# Mutating a minibinder against a RelE/StbE family toxin

The target is a type II toxin-antitoxin system mRNA interferase toxin of the RelE/StbE family, from the Parcubacteria group.

Target sequence: MIAVHFKPTFVRQFKKLPSDLQDEVIEKIHEFKHSKNHKKLKVHKLRGALKNYYSFSIDYKNRIVFQYENNREVVFVYIGDHNIYR

Starting binder: SKKLMKKMRIAAEQIRSLKKEIDEAIKKKGPTPMTKAIAKEAAKTMKEANKAIKEMKKMNDESDEDDLKKVLKKLRSNLRKLFTLLDKLLQ

Folding the sequences together gives this model.
């Protein structure tokens, strides 16, 4: 099971989400901690300026962006609209 | 309801995980008036969360759905409080 840590920017962004979305994010974080769910969550490596980052889907428009600290620990750095890929 | 029981267990696990993050952040910052106040609020939040977790443990998939929803709401409320405390620590 993968350990998840949070950057300050992620926590601030999470707090600004509507409560229903916050509840969904909590469930998706739980799913993410089990690597068997990574394909369903569309976990993938980002390209270009974000090439050292990964993302996975919350819903059709919201993503979490993260980095691996090692193969069993990650740090969540951003949550929001897919526009983060500009 | 199997779905409601699953959601409650997820919320309870995340409460424990987030409390651990808060404790680590307090330890890293050391004792200050701010970290002491947050530690006191975290302890109060955990008292209420543990009460809801005890209620959850007496329930099952066949429990009344309105009762399940009430306990889930308590767990989610306490989880949001813990996120607010973590936000204050990380600023």

All structures and mutation effects described here were predicted by computer rather than measured.

## Leucine 79 to glutamate, leucine 90 to phenylalanine

The first candidate changed two leucines in the binder's third helix. Leu79 had rested against the target's Ile26, and Leu90 against its Pro8.

Together, the mutations were predicted to weaken binding severely, and the starting binder remained the working design. No reliable bound arrangement emerged. A charged glutamate facing a greasy isoleucine is a plausible cause, though this pair could not separate the two effects.

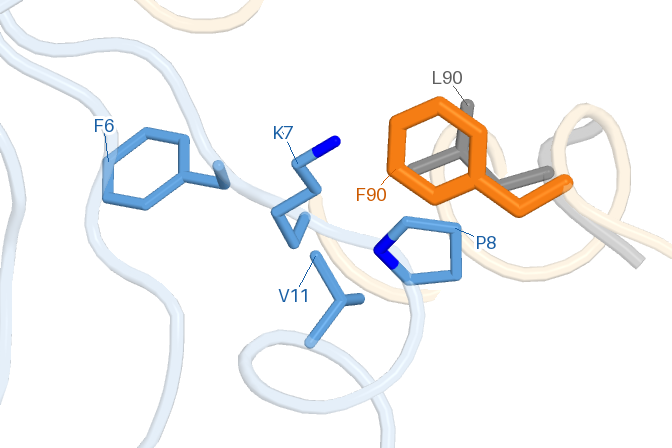
Leucine 90 to phenylalanine, with the old side chain in gray, the new one in orange, and the target's Phe6, Lys7, Pro8 and Val11 in blue. These views use one predicted model apiece and draw its polar contacts as dashes; the text goes by what most predictions agree on, which may be fewer bonds.

## Arginine 76 to methionine, phenylalanine 83 to methionine

The binder's Arg76 had formed salt bridges with the target's Asp23 and Glu27, while Phe83 lay against the target's Phe6, Phe14 and Ile26.

Predicted binding fell sharply with the two methionines, and both were discarded. Again the binder had no convincing placement. Methionine offers neither arginine's charge nor phenylalanine's broad, rigid ring, and either loss could have mattered.

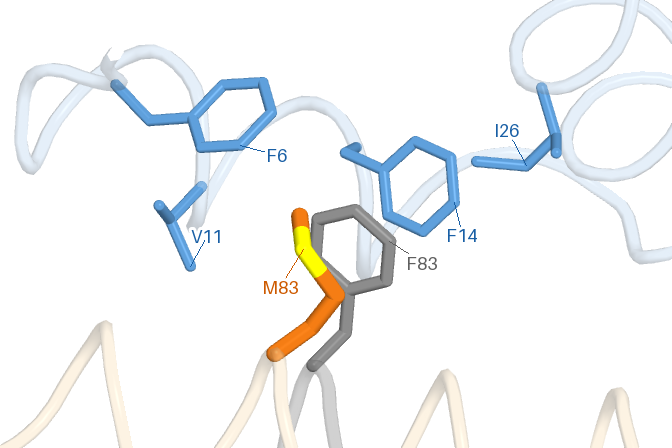
Phenylalanine 83 to methionine, with the target's Phe6, Val11, Phe14 and Ile26.

## Isoleucine 10 to leucine, arginine 76 to lysine

Ile10, in the binder's first helix, had touched the target's Glu27 and His30. Arg76 had engaged both Asp23 and Glu27 of the target.

This pair was predicted to weaken binding greatly and was dropped. Leu10 kept the same partners. Lys76 held the target's Asp23 and hydrogen-bonded to its Ser19, but lost Glu27. The binder's Arg80 also lost its salt bridge to Asp23, while the binder's Lys6 and Lys7 took up new ones. This reshuffling of charges may have been costly, though neither mutation could be blamed alone.

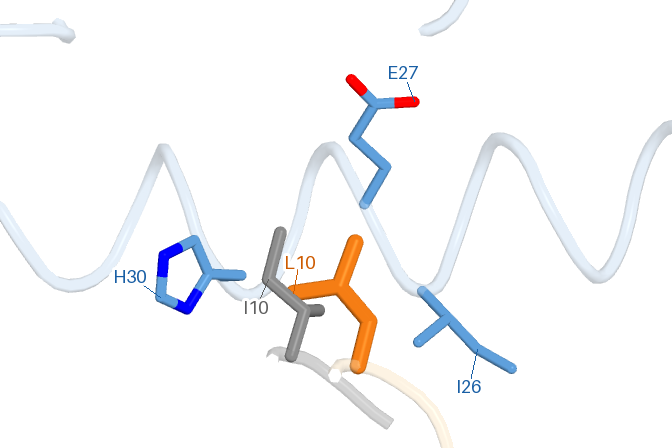
Isoleucine 10 to leucine, with the target's Ile26, Glu27 and His30.

## Leucine 86 to phenylalanine

The binder's Leu86, in the third helix, had leaned on the target's Val11.

Phenylalanine was predicted to strengthen binding, and this candidate became the working design. The ring kept Val11 and also reached the target's Phe6, while the binder's Ile10 gained contact with the target's Ile26. In this pose, the larger side chain probably covered more of the hydrophobic surface.

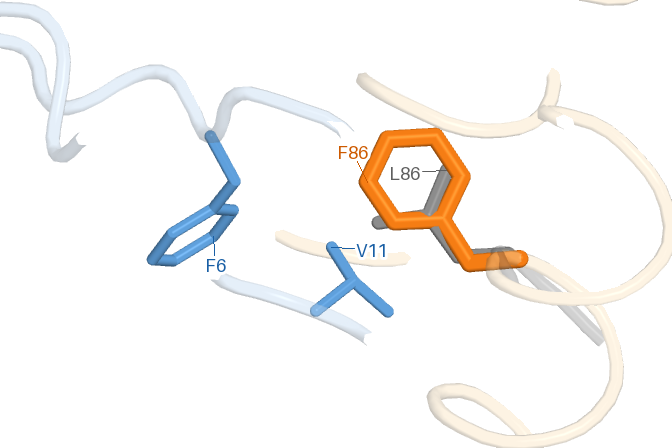
Leucine 86 to phenylalanine, with the target's Phe6 and Val11.

## Glutamine 14 to isoleucine, aspartate 87 to methionine

The binder's Gln14 had sat against the target's Ile26. Asp87 had touched the target's Val11 and formed a salt bridge with its Lys15.

The prediction was for stronger binding, so both mutations joined Phe86 in the working design. The binder shifted on the target. Met87 settled among the target's Phe6, Phe10, Val11 and Phe14, and Ile14 met its Glu27 and His30. The binder's Glu21 gained a salt bridge to the target's Lys33, while the binder's Lys7 lost one to Glu27. Burying a flexible, nonpolar side chain among aromatic rings may have outweighed the exposed charge pair with Lys15, although the two mutations had arrived together.

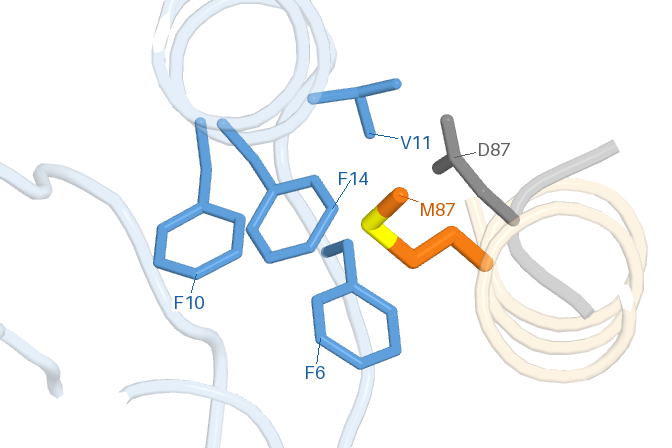
Aspartate 87 to methionine, with the old binder overlaid on the new pose beside the target's Phe6, Phe10, Val11 and Phe14.

## Phenylalanine 86 to leucine

In the shifted pose, the binder's Phe86 lay against the target's Val4 and Phe6. This candidate restored the original leucine.

Predicted binding hardly changed, and Phe86 stayed. Leu86 lost those contacts and only grazed the target's Lys33. The ring that had helped earlier seemed dispensable now, perhaps because the binder's Met87 also covered Phe6.

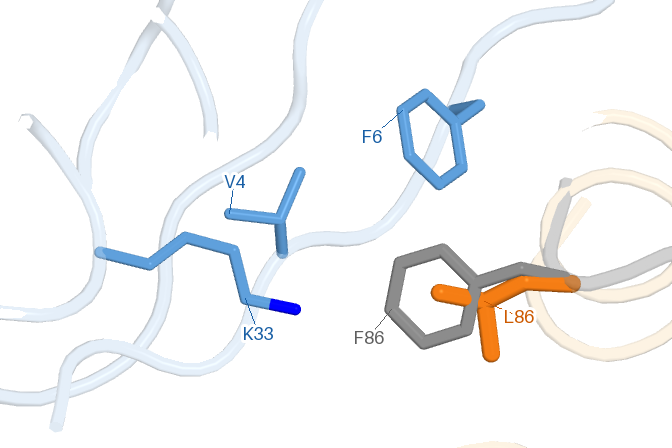
Phenylalanine 86 to leucine, with the target's Val4, Phe6 and Lys33.

## Arginine 76 to histidine, leucine 90 to phenylalanine

The binder's Arg76 still bridged the target's Asp23 and Glu27. Leu90 now lay along the target's His5 and Phe6, with a backbone-to-backbone hydrogen bond to Phe6.

The pair was predicted to leave binding about the same and was not kept. His76 replaced the salt bridges with a hydrogen bond to Asp23, and Phe90 preserved the leucine's contacts. Arginine therefore appeared not to be essential in this pose.

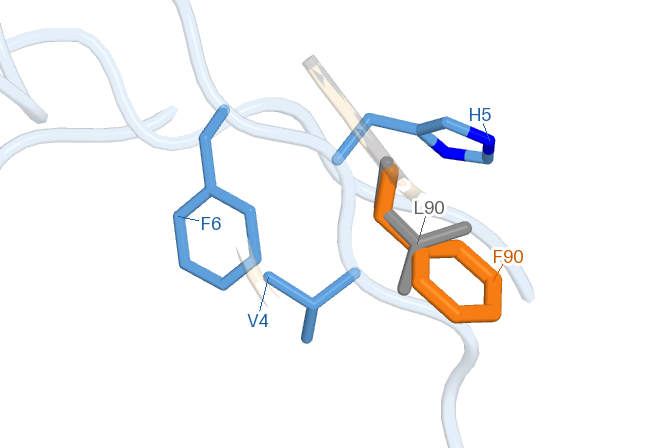
Leucine 90 to phenylalanine, with the target's Val4, His5 and Phe6.

## Isoleucine 10 to leucine

The binder's Ile10 had only the target's Glu27 as a partner in the working design.

On its own, leucine made no appreciable difference to predicted binding, and isoleucine was retained. Leu10 touched the same glutamate. This cast suspicion on Lys76 in the earlier pairing, though that candidate had started from a different pose.

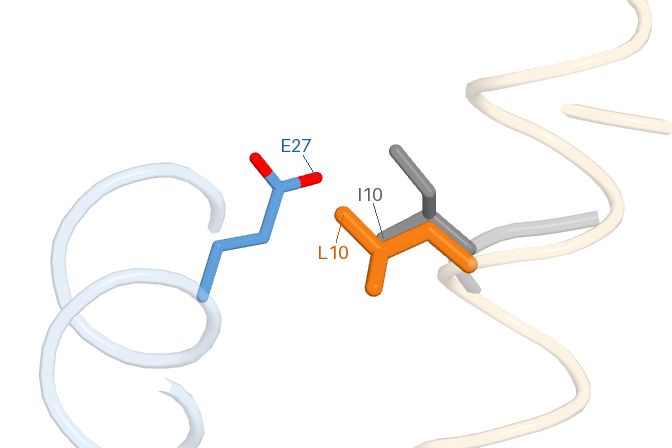
Isoleucine 10 to leucine, with the target's Glu27.

## Glutamate 13 to glutamine

The binder's Glu13, once paired with the target's Lys33, now only brushed its His30.

Removing the charge was predicted to have little effect on binding, so the working design stood. Gln13 made the same glancing contact, as might be expected at the fringe of an interface.

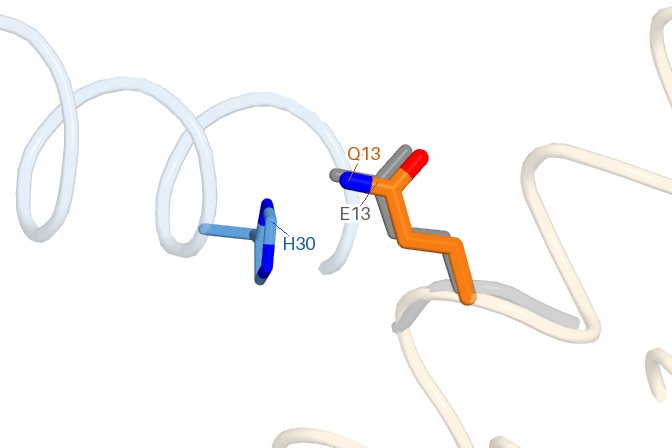
Glutamate 13 to glutamine, with the target's His30.

## Serine 17 to alanine, methionine 87 to aspartate

The binder's Ser17 had hydrogen-bonded to the target's His34, and Met87 had nestled among the target's Phe6, Phe10, Val11 and Phe14.

A large loss of binding was predicted, and the candidate was set aside. Ala17 had no lasting partner. Asp87 left the aromatic rings for its old contacts, Val11 and Lys15, and the binder shifted, breaking the salt bridge from its Glu21 to the target's Lys33. The vacated hydrophobic cluster was a likely cause, but the lost hydrogen bond could have contributed.

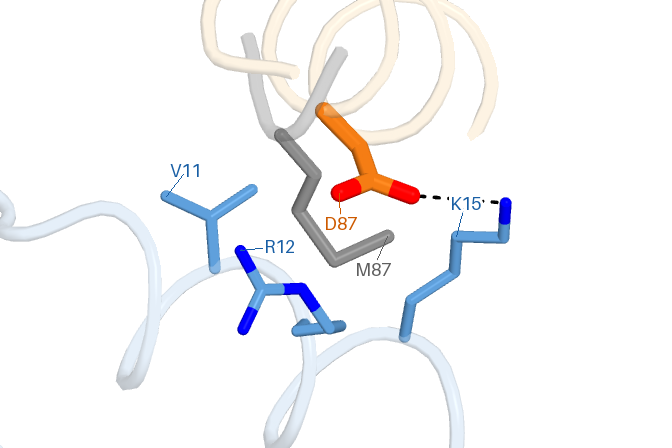
Methionine 87 to aspartate, with the old binder overlaid on the new pose beside the target's Val11, Arg12 and Lys15.

## Leucine 90 to valine

The binder's Leu90 had run alongside His5 and Phe6, in a strand of the target.

With valine, predicted binding was essentially unchanged, and leucine stayed. Val90 still touched Phe6 and made a backbone hydrogen bond to His5 in place of the one to Phe6. A shorter side chain apparently sufficed to stay against the strand.

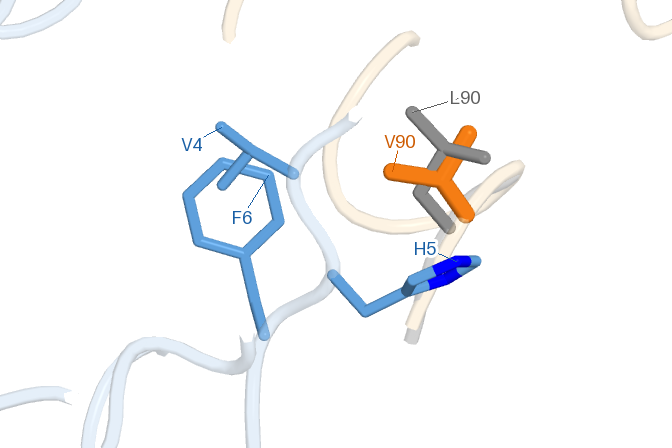
Leucine 90 to valine, with the target's Val4, His5 and Phe6.

## Isoleucine 14 to threonine

The binder's Ile14 had rested on the target's Glu27 and His30.

Threonine was predicted neither to strengthen nor to weaken binding noticeably, and it was not adopted. Thr14 kept only His30, and the binder's Arg76 lost its salt bridges. That tolerance suggested that Met87, more than Ile14, lay behind their earlier joint gain.

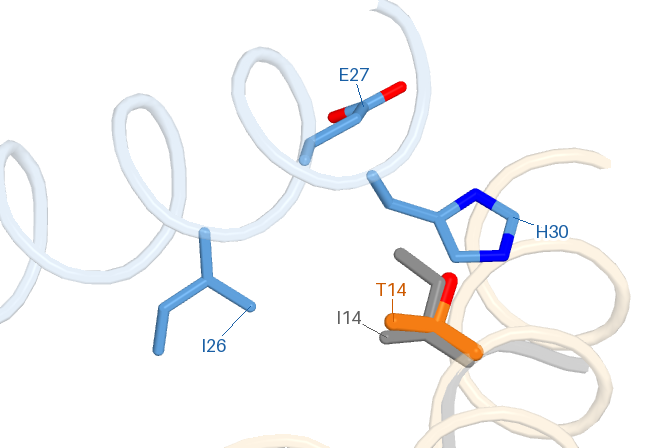
Isoleucine 14 to threonine, with the target's Ile26, Glu27 and His30.

## Leucine 90 to glutamate

This candidate put a charge where the binder's Leu90 met the target's His5 and Phe6.

Binding was predicted to hold roughly steady, and the working design was left alone. Glu90 kept both contacts and the backbone bond to Phe6, and added a hydrogen bond to His5. Backbone pairing does not require a particular side chain, which may explain the tolerance.

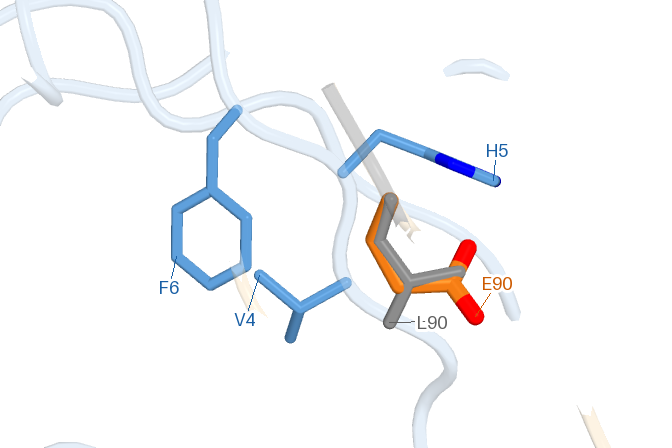
Leucine 90 to glutamate, with the target's Val4, His5 and Phe6.

## Glutamine 91 to asparagine

Gln91, the binder's last residue, had lain against the target's Pro8 and Val11.

Shortening it left predicted binding much as before, so glutamine remained. Asn91 only skimmed the target's Phe6, Lys7, Pro8 and Val11. The side chain at this loose end probably contributed little.

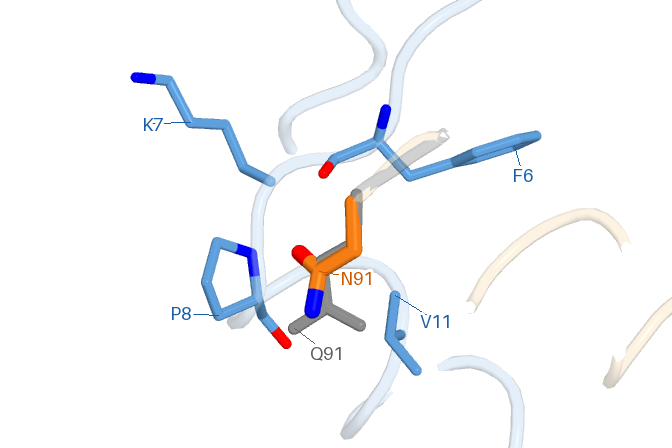
Glutamine 91 to asparagine, with the target's Phe6, Lys7, Pro8 and Val11.

## Phenylalanine 86 to leucine, methionine 87 to aspartate

Both binder positions returned to their starting residues. Phe86 had touched the target's Val4 and Phe6, and Met87 its Phe6, Phe10, Val11 and Phe14.

The double reversal was predicted to weaken binding drastically and was rejected. The pose shifted, leaving Leu86 with faint contacts and Asp87 back with the target's Val11 and Lys15. Because Leu86 alone had been tolerated, the comparison pointed to position 87, where the salt bridge seemed a poor substitute for hydrophobic burial.

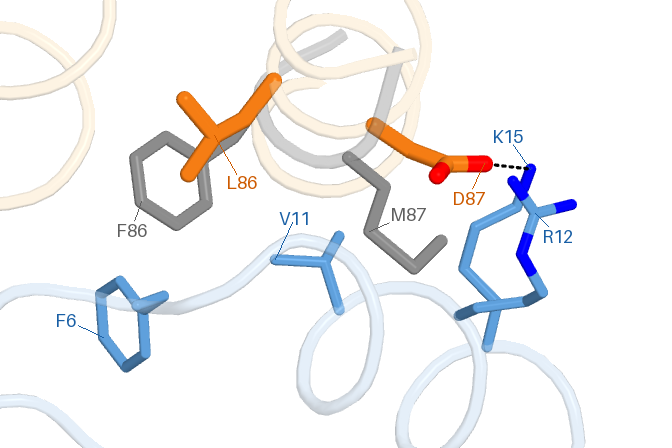
Methionine 87 to aspartate and phenylalanine 86 to leucine, with the old binder overlaid on the new pose beside the target's Phe6, Val11, Arg12 and Lys15.

## Phenylalanine 86 to leucine, methionine 87 to glutamine

Here leucine again replaced the binder's Phe86, beside the target's Val4 and Phe6. Met87, in the target's aromatic cluster, became an uncharged residue of similar length.

Predicted binding again dropped steeply, and the working design was unchanged. The binder moved, with Leu86 touching the target's Phe6 and Gln87 reaching only its Val11. Avoiding a negative charge was apparently not enough: the cluster seemed to need a nonpolar side chain, and glutamine's amide is costly to bury.

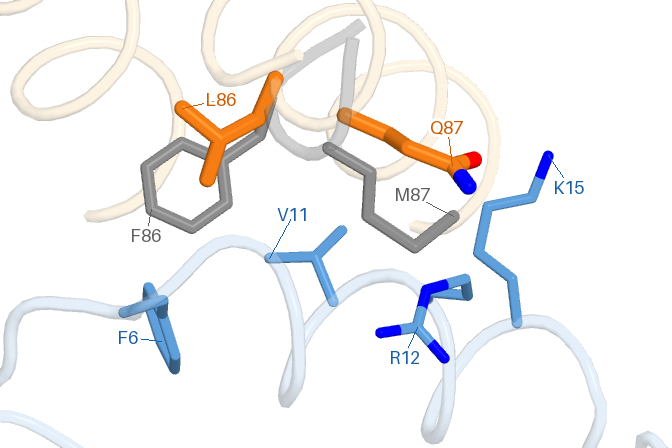
Methionine 87 to glutamine and phenylalanine 86 to leucine, with the old binder overlaid on the new pose beside the target's Phe6, Val11, Arg12 and Lys15.

## Leucine 90 to phenylalanine

The binder's Leu90, against the target's His5 and Phe6, was now changed to phenylalanine by itself.

No real change in binding was predicted, and leucine was kept. Phe90 preserved the existing contacts and added a backbone hydrogen bond to His5. Its tolerance here hinted that Glu79 had been the first candidate's problem, although the pose had since changed.

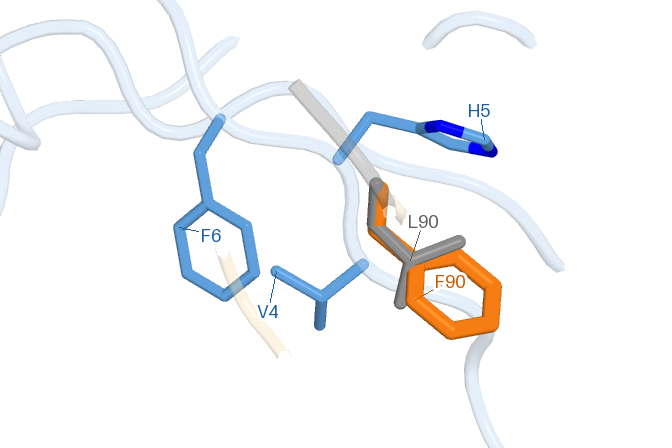
Leucine 90 to phenylalanine, with the target's Val4, His5 and Phe6.

## The final design

The best design carried three mutations: glutamine 14 to isoleucine, leucine 86 to phenylalanine and aspartate 87 to methionine. It was predicted to bind far more strongly than the starting binder, with a confidently modelled interface.

Final binder: SKKLMKKMRIAAEIIRSLKKEIDEAIKKKGPTPMTKAIAKEAAKTMKEANKAIKEMKKMNDESDEDDLKKVLKKLRSNLRKLFTLFMKLLQ

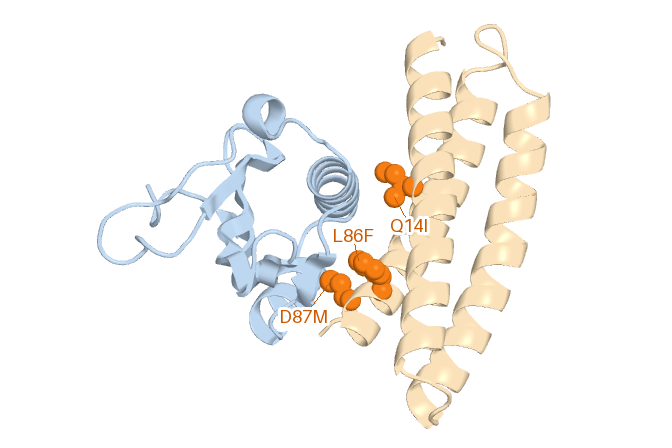
The whole final complex, with the target in pale blue, the binder in pale orange and the side chains that differ from the start as orange spheres.

## What this target wants from a binder

Above all, the predictions favored hydrophobic coverage of the target's Phe6, Phe10, Val11 and Phe14. Methionine at binder position 87 supplied it, while aspartate and glutamine were strongly disfavored, even though aspartate could pair with the target's Lys15. The binder's Phe83 and Leu79 extended that coverage to the target's Ile26. Both look worth keeping, and a charge at 79 worth avoiding, though each was changed only alongside another mutation. Phenylalanine at 86 helped in the early pose, but leucine served about as well in the later one.

Around this core, the binder's Arg76 and Arg80 faced the target's acidic patch at Asp23 and Glu27, while its Ser17 and Glu21 met the target's His34 and Lys33. Position 76 accepted histidine in the final pose, whereas earlier candidates carrying lysine or methionine there fared badly, each with a second mutation. Binder positions 10, 13, 14 and 91 tolerated the modest changes tried, and position 90 took small, aromatic or charged side chains. The predictions thus favored a well-filled nonpolar core and left considerable freedom at its edges.